# Antibody recognition of a glutaredoxin domain

The target is a glutaredoxin domain-containing protein from Pentapetalae.

Target sequence: MDRVAKLASQKAVVIFSKSSCCMCHAIKRLFYEQGVSPAIYELDEDARGKEMEWALTRLGCKPPVPAVFIGGKFVGSANTILTLQLNGSLKNLLKNAGAIWL

Starting antibody Fv, numbered sequentially along each chain: VH: QVQLLESGGKLVKPGGSLRLSCAASGFTFSDYSMIWIRQAPGKGLEWISYISLLEDPKIYADSLMGRFTISRDNAKNSLYLQMNSLRTEDTAVYYCAREELFVSSSGHLYAELDHWGQGTLVTVSS VL: DIVMTQSPLSLPVTPGEPASISCRSSQSLELSEGNYYLEWYLQKPGQSPQLLIYLASNRASGVPDRFSGSGSGTDFTLKISRVEAEDAGVYYCMQVYELPDTFGGGTKVEIK

Predicted structure:
């Protein structure tokens, strides 16, 4: 948790990811298309990746990647992000975290 | 400081339903995953259900056979357990607990159930 | 679900003597190199359970050094080097390797 919490606070949008994960790439692209440059942490390339995945699972991230933090707060995995995009709430979260402008 | 207070336990007949509540105070409830645990009289602890800070996912012990539903209301700082199709073996003290994640001195992550309520007694009997 | 089996079920102990409690899991609790997601809790009479040991062998804050945990893979042990009267209660192992978490059946330590 401390390593996950520390990394999650570094930018307005942080994504825990695996380089081998197709849905992780789709979510990264979603943010790039919004003009957001998230911090990306690839767990399959990190020595403590299994522990961070364990912690993300216990936070309730299912599947554990992609795990998206906005403004230092855990938001959810891919399905949550897509739902927020479709209902318009994602833009409000990004605006409140200072990641985008109106 | 941190307090968890269960309520709603009472005597019910087999086949009945009951909703337990857990009132939280002294911390930001919406930042924590929450767990229900029960203890039958004279028996050990049994982990029964978990709910994420995001409300989903919800996880249940297989022994519940789909009869219980965990839920939360973050605006009211409250955790709930809806129990249906109650059986005599569901007689127990029911505790709510808060899960906290920590970092060891060597940098490894671990979990602790760091605060528990006092429990509420559910009795299922004819 | 991961099954946790404790032994003995009851352990009467004379004050000042050692005690040993065993816990076995139905599968390995190793997540990463040498780190086993096994915890030990003590429930004293009339109290909520308190964490004693985390990651199989680390004492929680405030836990006396007479308590020690060891083990690997599927076999774990809690030892109390010299039992004191305040150590009476029921000891539980619990795995936090995967949800749903599971407790062992408990070991009641009684002071003779």
């Amino acid at each position: 948790m401390d390593r996950v919490a520390k990394l999650a606070s570094q930018k307005a949008v942080v994504i825990f990811s695996k380089s081998s994960c197709c849905m992780c790439h789709a979510i990264k692209r979603l943010f790039y298309e919004q003009g957001v440059s998230p911090a990306i942490y690839e767990l399959d390339e990190d020595a403590r990746g299994k522990e961070m995945e364990w912690a993300l699972t216990r936070l309730g991230c299912k599947p554990p990647v992609p795990a998206v933090f906005i403004g230092g707060k855990f938001v959810g995995s891919a399905n949550t992000i897509l739902t927020l995009q479709l209902n318009g709430s994602l833009k409000n979260l990004l605006k409140n975290a200072g990641a985008i402008w109106l | 400081q941190v307090q968890l207070l269960e309520s709603g336990g009472k005597l019910v007949k087999p086949g009945g339903s009951l909703r337990l509540s857990c009132a939280a105070s002294g911390f930001t409830f919406s930042d924590y995953s929450m767990i229900w645990i029960r203890q039958a009289p004279g028996k050990g602890l049994e982990w029964i259900s978990y709910i994420s800070l995001l409300e989903d996912p919800k996880i249940y012990a297989d022994s519940l056979m789909g009869r219980f539903t965990i839920s939360r209301d973050n605006a009211k700082n409250s955790l709930y357990l809806q129990m249906n199709s109650l059986r005599t073996e569901d007689t127990a003290v029911y505790y709510c607990a808060r899960e906290e994640l920590f970092v060891s001195s060597s940098g490894h992550l671990y979990a602790e159930l760091d605060h528990w309520g006092q429990g509420t007694l559910v009795t299922v009997s004819s | 679900d991961i099954v946790m089996t404790q032994s003995p079920l009851s352990l009467p102990v004379t004050p000042g003597e050692p005690a040993s409690i065993s816990c076995r899991s139905s599968q390995s609790l190793e997540l990463s190199e040498g780190n086993y997601y096994l915890e030990w809790y003590l429930q004293k009479p009339g109290q909520s359970p308190q964490l004693l040991i985390y990651l199989a062998s680390n004492r929680a804050s405030g836990v006396p050094d007479r308590f020690s945990g060891s083990g690997s893979g599927t076999d774990f042990t809690l030892k109390i080097s010299r039992v004191e009267a305040e150590d009476a209660g029921v000891y539980y192992c619990m795995q936090v390797y995967e949800l749903p978490d599971t407790f062992g059946g408990g070991t009641k330590v009684e002071i003779k």

All structures and effects on binding described here are computed predictions, not laboratory measurements.

## Light CDR1 beside target E51 and W54

Light L31D renders the binder far less potent in predicted binding than the starting design, which remains the current lead. Leucine rests against target K50, E51 and W54, whereas the aspartate variant cannot be placed reliably. Plausibly, it gives up hydrophobic contact and brings a negative charge too near target E51.

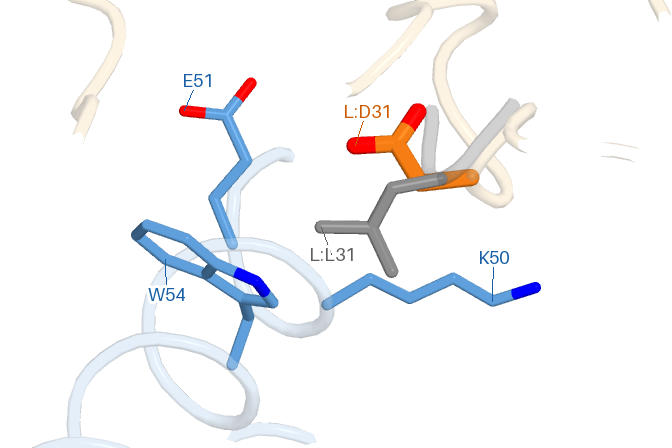
Light L31D overlaid on the earlier pose near target K50, E51 and W54, with the old side chain gray, the new one orange and target residues blue. Dashes in these pictures mark polar contacts in a single prediction; the text counts only contacts that most of the models share.

The variant light L31P shows a loss in predicted affinity. Proline only grazes target K50, and heavy L101 loses contact with target A55. The compact ring probably cannot cover the surface that leucine reaches.

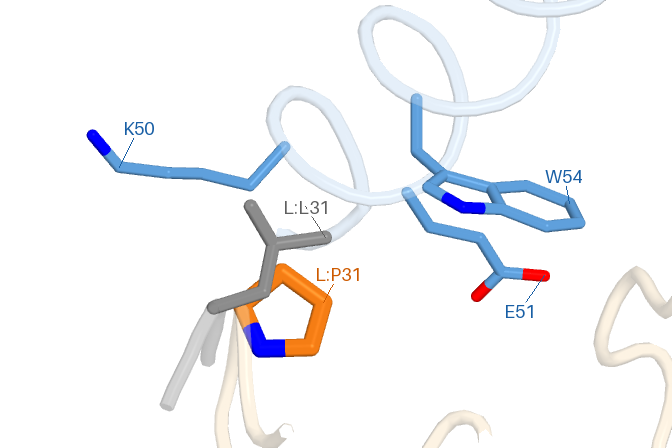
Light L31P beside target K50, E51 and W54.

On this prediction, light L31F would make binding much weaker. Phenylalanine keeps target E51 but loses K50 and W54, and heavy-chain hydrogen bonds to target R48 and G60 disappear. The site appears to need leucine's shape as well as its hydrophobicity, and leucine stays.

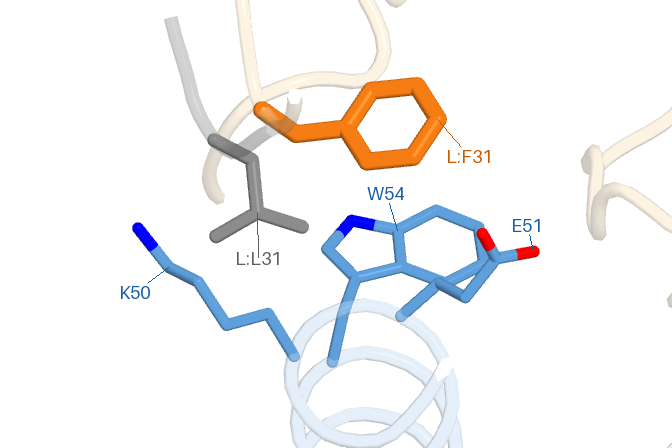
Light L31F beside target K50, E51 and W54.

## Around target R58, K62 and K73

The likely effect of heavy P57E, S106G and A111V together is that binding stays about the same. Heavy E57 forms a salt bridge with target K62 but gives up proline's contact with G60. Heavy G106 loses a faint contact with target R48, while heavy V111 meets target W54 and R58 as alanine does. Lost hydrogen bonds to the backbone of target L59 and G60 may offset the new bridge. The set is not kept.

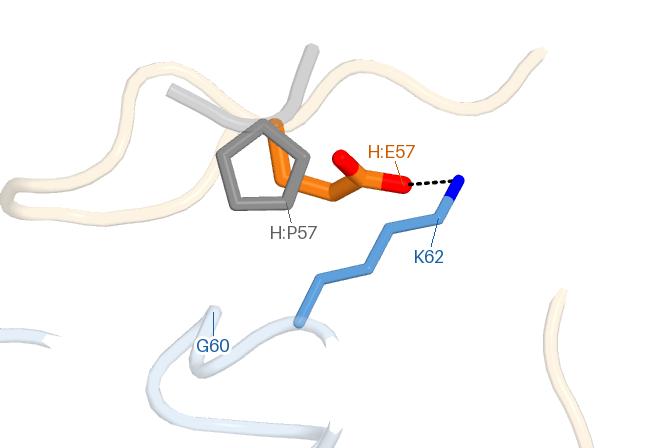
Heavy P57E with target G60 and K62.

With heavy L54V, light L99F and light D101H, the modelled association seems to deteriorate. Valine keeps target F74 and adds G60, and phenylalanine still lies against target R58. Histidine replaces the salt bridge to that arginine with a hydrogen bond and packing. Elsewhere, contacts with target R3 appear while hydrogen bonds to L59 and G60 vanish. The lost charge pair may matter, but this step cannot separate the substitutions.

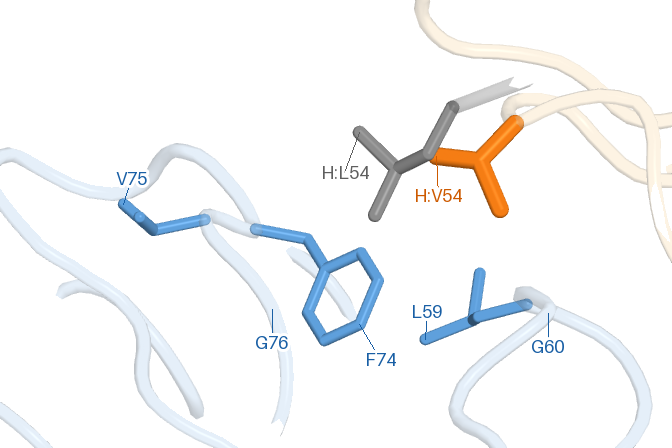
Heavy L54V among target L59, G60, F74, V75 and G76.

Heavy D31E hardly moves predicted binding and is not kept. Aspartate forms a salt bridge with target K73, which the longer glutamate only brushes, and heavy Y50 loses its hydrogen bond to target G60. Neither interaction seems decisive here.

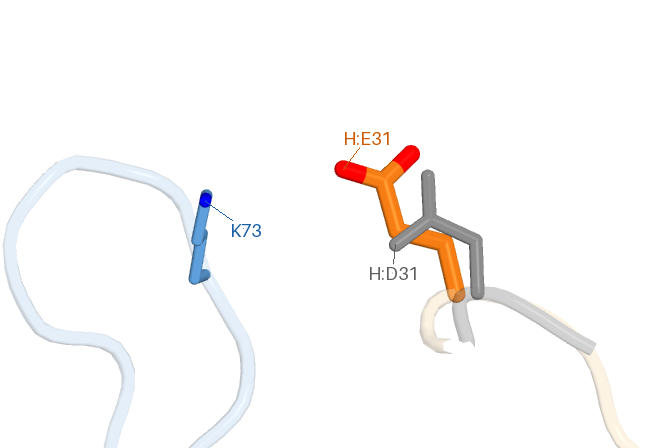
Heavy D31E beside target K73.

## The CDR3 loops along target R48 to A55

Light Y97P renders the binder less potent in the prediction. Both residues only skim target W54, but the variant loses the backbone hydrogen bond from heavy L109 to target E51 and the contact of light L31 with target K50. Despite some new packing elsewhere, proline may reshape the loop and unsettle its neighbours.

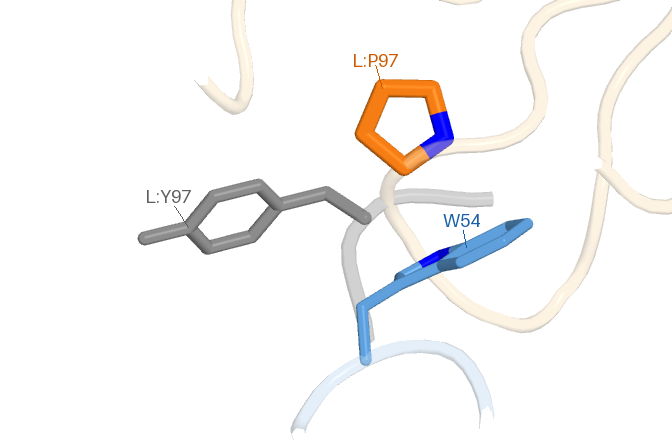
Light Y97P beside target W54.

The variant heavy G107Q shows essentially no change in predicted affinity, and glycine stays. Either residue hydrogen-bonds to target R48 through its own backbone, which probably explains why the side chain matters little.

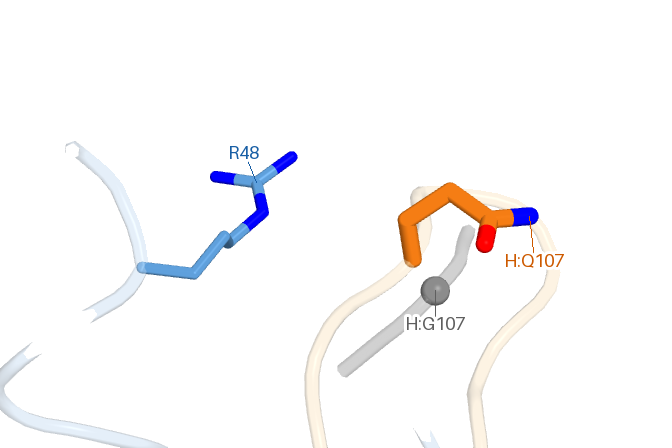
Heavy G107Q beside target R48.

On this prediction, heavy L109I would make binding stronger, and the variant becomes the current lead. Isoleucine keeps leucine's backbone hydrogen bond to target E51 and its packing with E51 and W54, and adds M52 and A55. Branching nearer the backbone seems to suit this helical surface. Heavy Y32 and E100 also gain a hydrogen bond and a salt bridge, respectively, to target R3, although some packing with target D2 and R58 is lost.

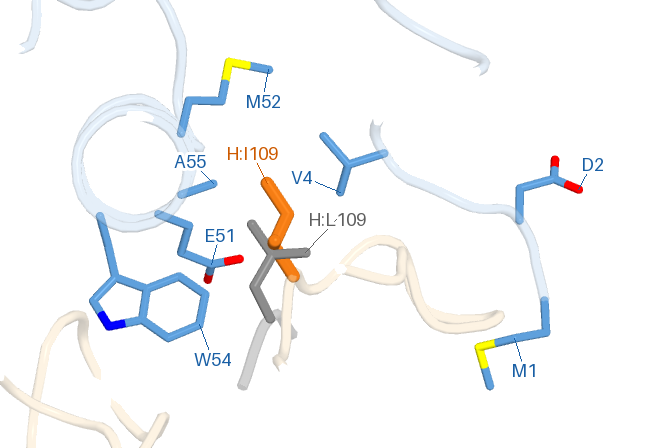
Heavy L109I among target residues including E51, M52, W54 and A55.

## Heavy CDR2 and light CDR3 around target R58 and L59

The likely effect of heavy L53Y is that binding gets weaker. In the current lead, leucine touches both target L59 and F74, while tyrosine keeps only L59. Heavy S33 and Y32 also lose their hydrogen bonds to target R58 and R3, suggesting that the larger ring shifts the neighbouring loop.

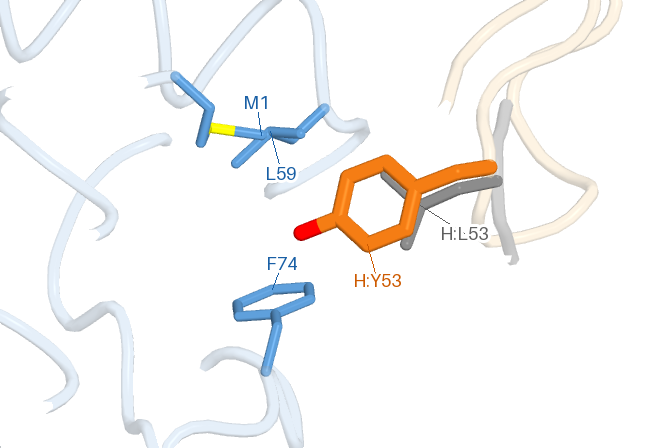
Heavy L53Y near target M1, L59 and F74, with the earlier binder overlaid on the new pose.

With heavy L53H, heavy V103R and light S32K, the modelled association seems to deteriorate. Histidine contacts target F74 and bonds to its backbone but leaves L59. Arginine retains a backbone hydrogen bond with target D2, loses valine's contact with V4 and sits near the similarly charged R48. Lysine gives up serine's hydrogen bond to target E51. Any of these could contribute.

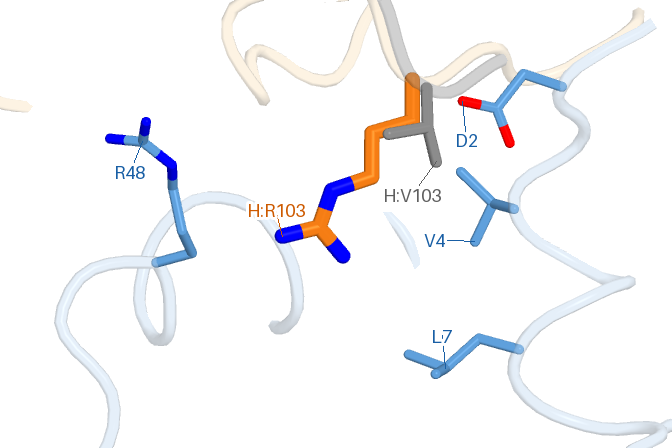
Heavy V103R with target D2, V4, L7 and R48.

Light L99F on its own improves predicted binding and joins the current lead. Like leucine, phenylalanine lies against target R58, and an aromatic face may suit the flat, charged end of arginine better. The contacts alone do not explain the gain, since light-chain hydrogen bonds to target E51 and W54 are lost. The earlier setback involving light L99F thus probably reflects its companions or the different background.

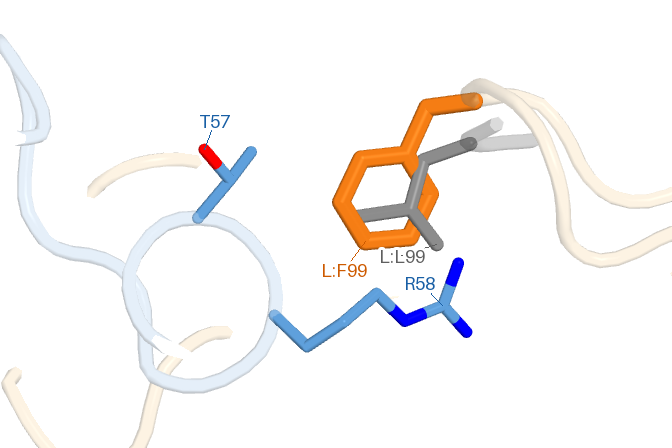
Light L99F beside target T57 and R58.

Heavy D31E, heavy L53F and light S32Y together render the binder less potent in the model. Glutamate loses the salt bridge to target K73, and phenylalanine keeps target L59 but not F74. Tyrosine gains a hydrogen bond and packing with target E51, which serine only brushes. Heavy Y32 and S33 lose hydrogen bonds as they do with heavy L53Y, so the ring at that position is a plausible, though unisolated, cause.

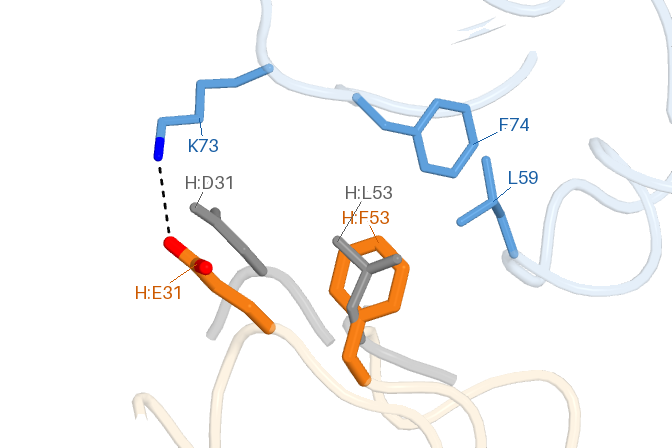
Heavy L53F and D31E with target L59, K73 and F74.

The variant heavy S52A shows about the same predicted affinity and is not adopted at this step. Alanine cannot make serine's hydrogen bond to the backbone of target L59 and only grazes L59 and G60. That bond appears dispensable, perhaps because it merely replaces one to water.

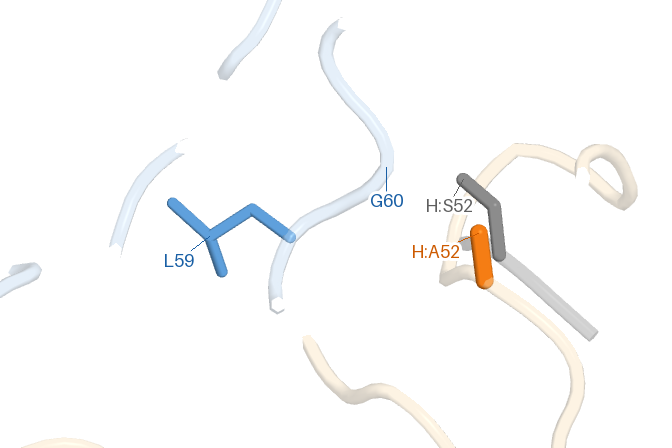
Heavy S52A beside target L59 and G60.

## Heavy CDR3 between the target's N-terminus and W54

On this prediction, heavy Y110V would make binding much weaker. Tyrosine only skims target M1 and W54, and valine skims W54, so direct contact does not explain the size of the loss. Hydrogen bonds from heavy Y32 and S33 to target R3 and R58 disappear, hinting that the large ring supports the arrangement of the loops.

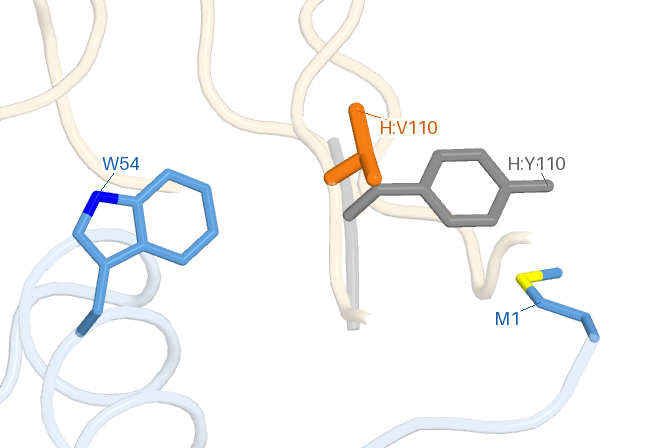
Heavy Y110V with target M1 and W54.

The likely effect of heavy S52A, E55T and V103E is that binding gets stronger, and all three enter the current lead. Alanine again gives up the bond to target L59, and heavy position 55 makes no lasting contact before or after. Where valine touches target V4 and bonds to the D2 backbone, glutamate forms salt bridges with target R3 and K6, bonds to the R3 backbone and packs against D2 and R3. This charge pairing is the most evident explanation, although heavy V103E is not tested alone and other contacts also shift.

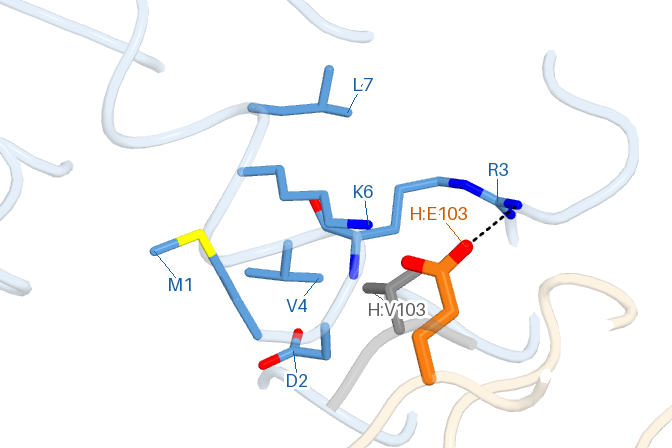
Heavy V103E among target M1, D2, R3, V4, K6 and L7.

With heavy E99L, heavy Y110W and light Y37F, the modelled association seems to hold, and the current lead stands. Leucine trades a salt bridge to target R58 for packing, while the backbone of light V96 gains a hydrogen bond to that arginine, perhaps compensating. Tryptophan still skims target W54, and phenylalanine keeps tyrosine's packing against it. The tolerance of tryptophan fits a need for a large ring at heavy 110.

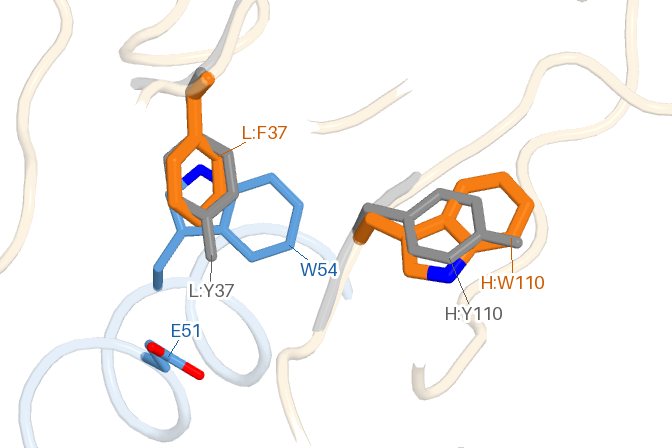
Light Y37F and heavy Y110W with target E51 and W54.

Heavy L54T, L101H and S106N together hardly move predicted binding and are not kept. Threonine retains target F74 but loses V75. Histidine retains target D2, A55, R58 and L59 but loses W54, and asparagine preserves serine's backbone hydrogen bond to target R48. Most contacts survive, which may explain why the added polarity is tolerated.

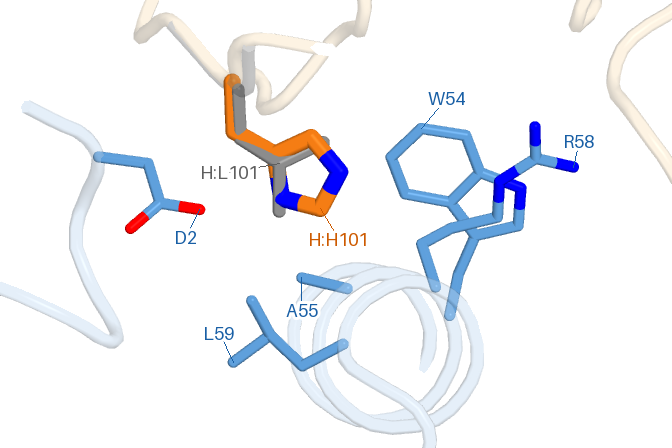
Heavy L101H among target D2, W54, A55, R58 and L59.

## The whole interface

The best design carries heavy S52A, E55T, V103E and L109I with light L99F. It is predicted to bind far better than the starting design, through a confidently modelled interface.

Final sequence: VH: QVQLLESGGKLVKPGGSLRLSCAASGFTFSDYSMIWIRQAPGKGLEWISYIALLTDPKIYADSLMGRFTISRDNAKNSLYLQMNSLRTEDTAVYYCAREELFESSSGHIYAELDHWGQGTLVTVSS VL: DIVMTQSPLSLPVTPGEPASISCRSSQSLELSEGNYYLEWYLQKPGQSPQLLIYLASNRASGVPDRFSGSGSGTDFTLKISRVEAEDAGVYYCMQVYEFPDTFGGGTKVEIK

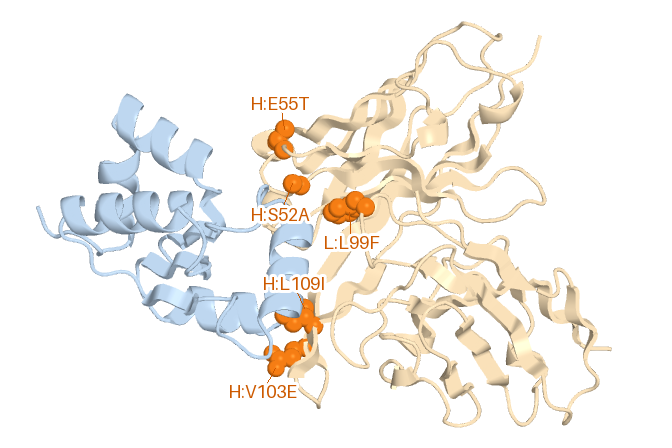
The final complex, with the target pale blue, the binder pale orange and side chains that differ from the start as orange spheres.

The predictions favor a close hydrophobic fit along the target helix bearing E51, W54, R58 and L59: leucine at light 31 and heavy 53, isoleucine at heavy 109 and phenylalanine at light 99. They also favor a large aromatic residue at heavy 110, despite its slight contact with the target.

Around this core, they favor acidic side chains at heavy 103, facing target R3 and K6, and at light 101, facing target R58, though both inferences rest on combined substitutions. The polar contacts of heavy 31, 52 and 99 appear more negotiable, and heavy 106 and 107, which bind through their backbones, accept the alternatives tried.

The changes to avoid, on these predictions, are aspartate, proline or phenylalanine at light 31, aromatic rings at heavy 53, proline at light 97, valine at heavy 110 and, more tentatively, a positive charge at heavy 103.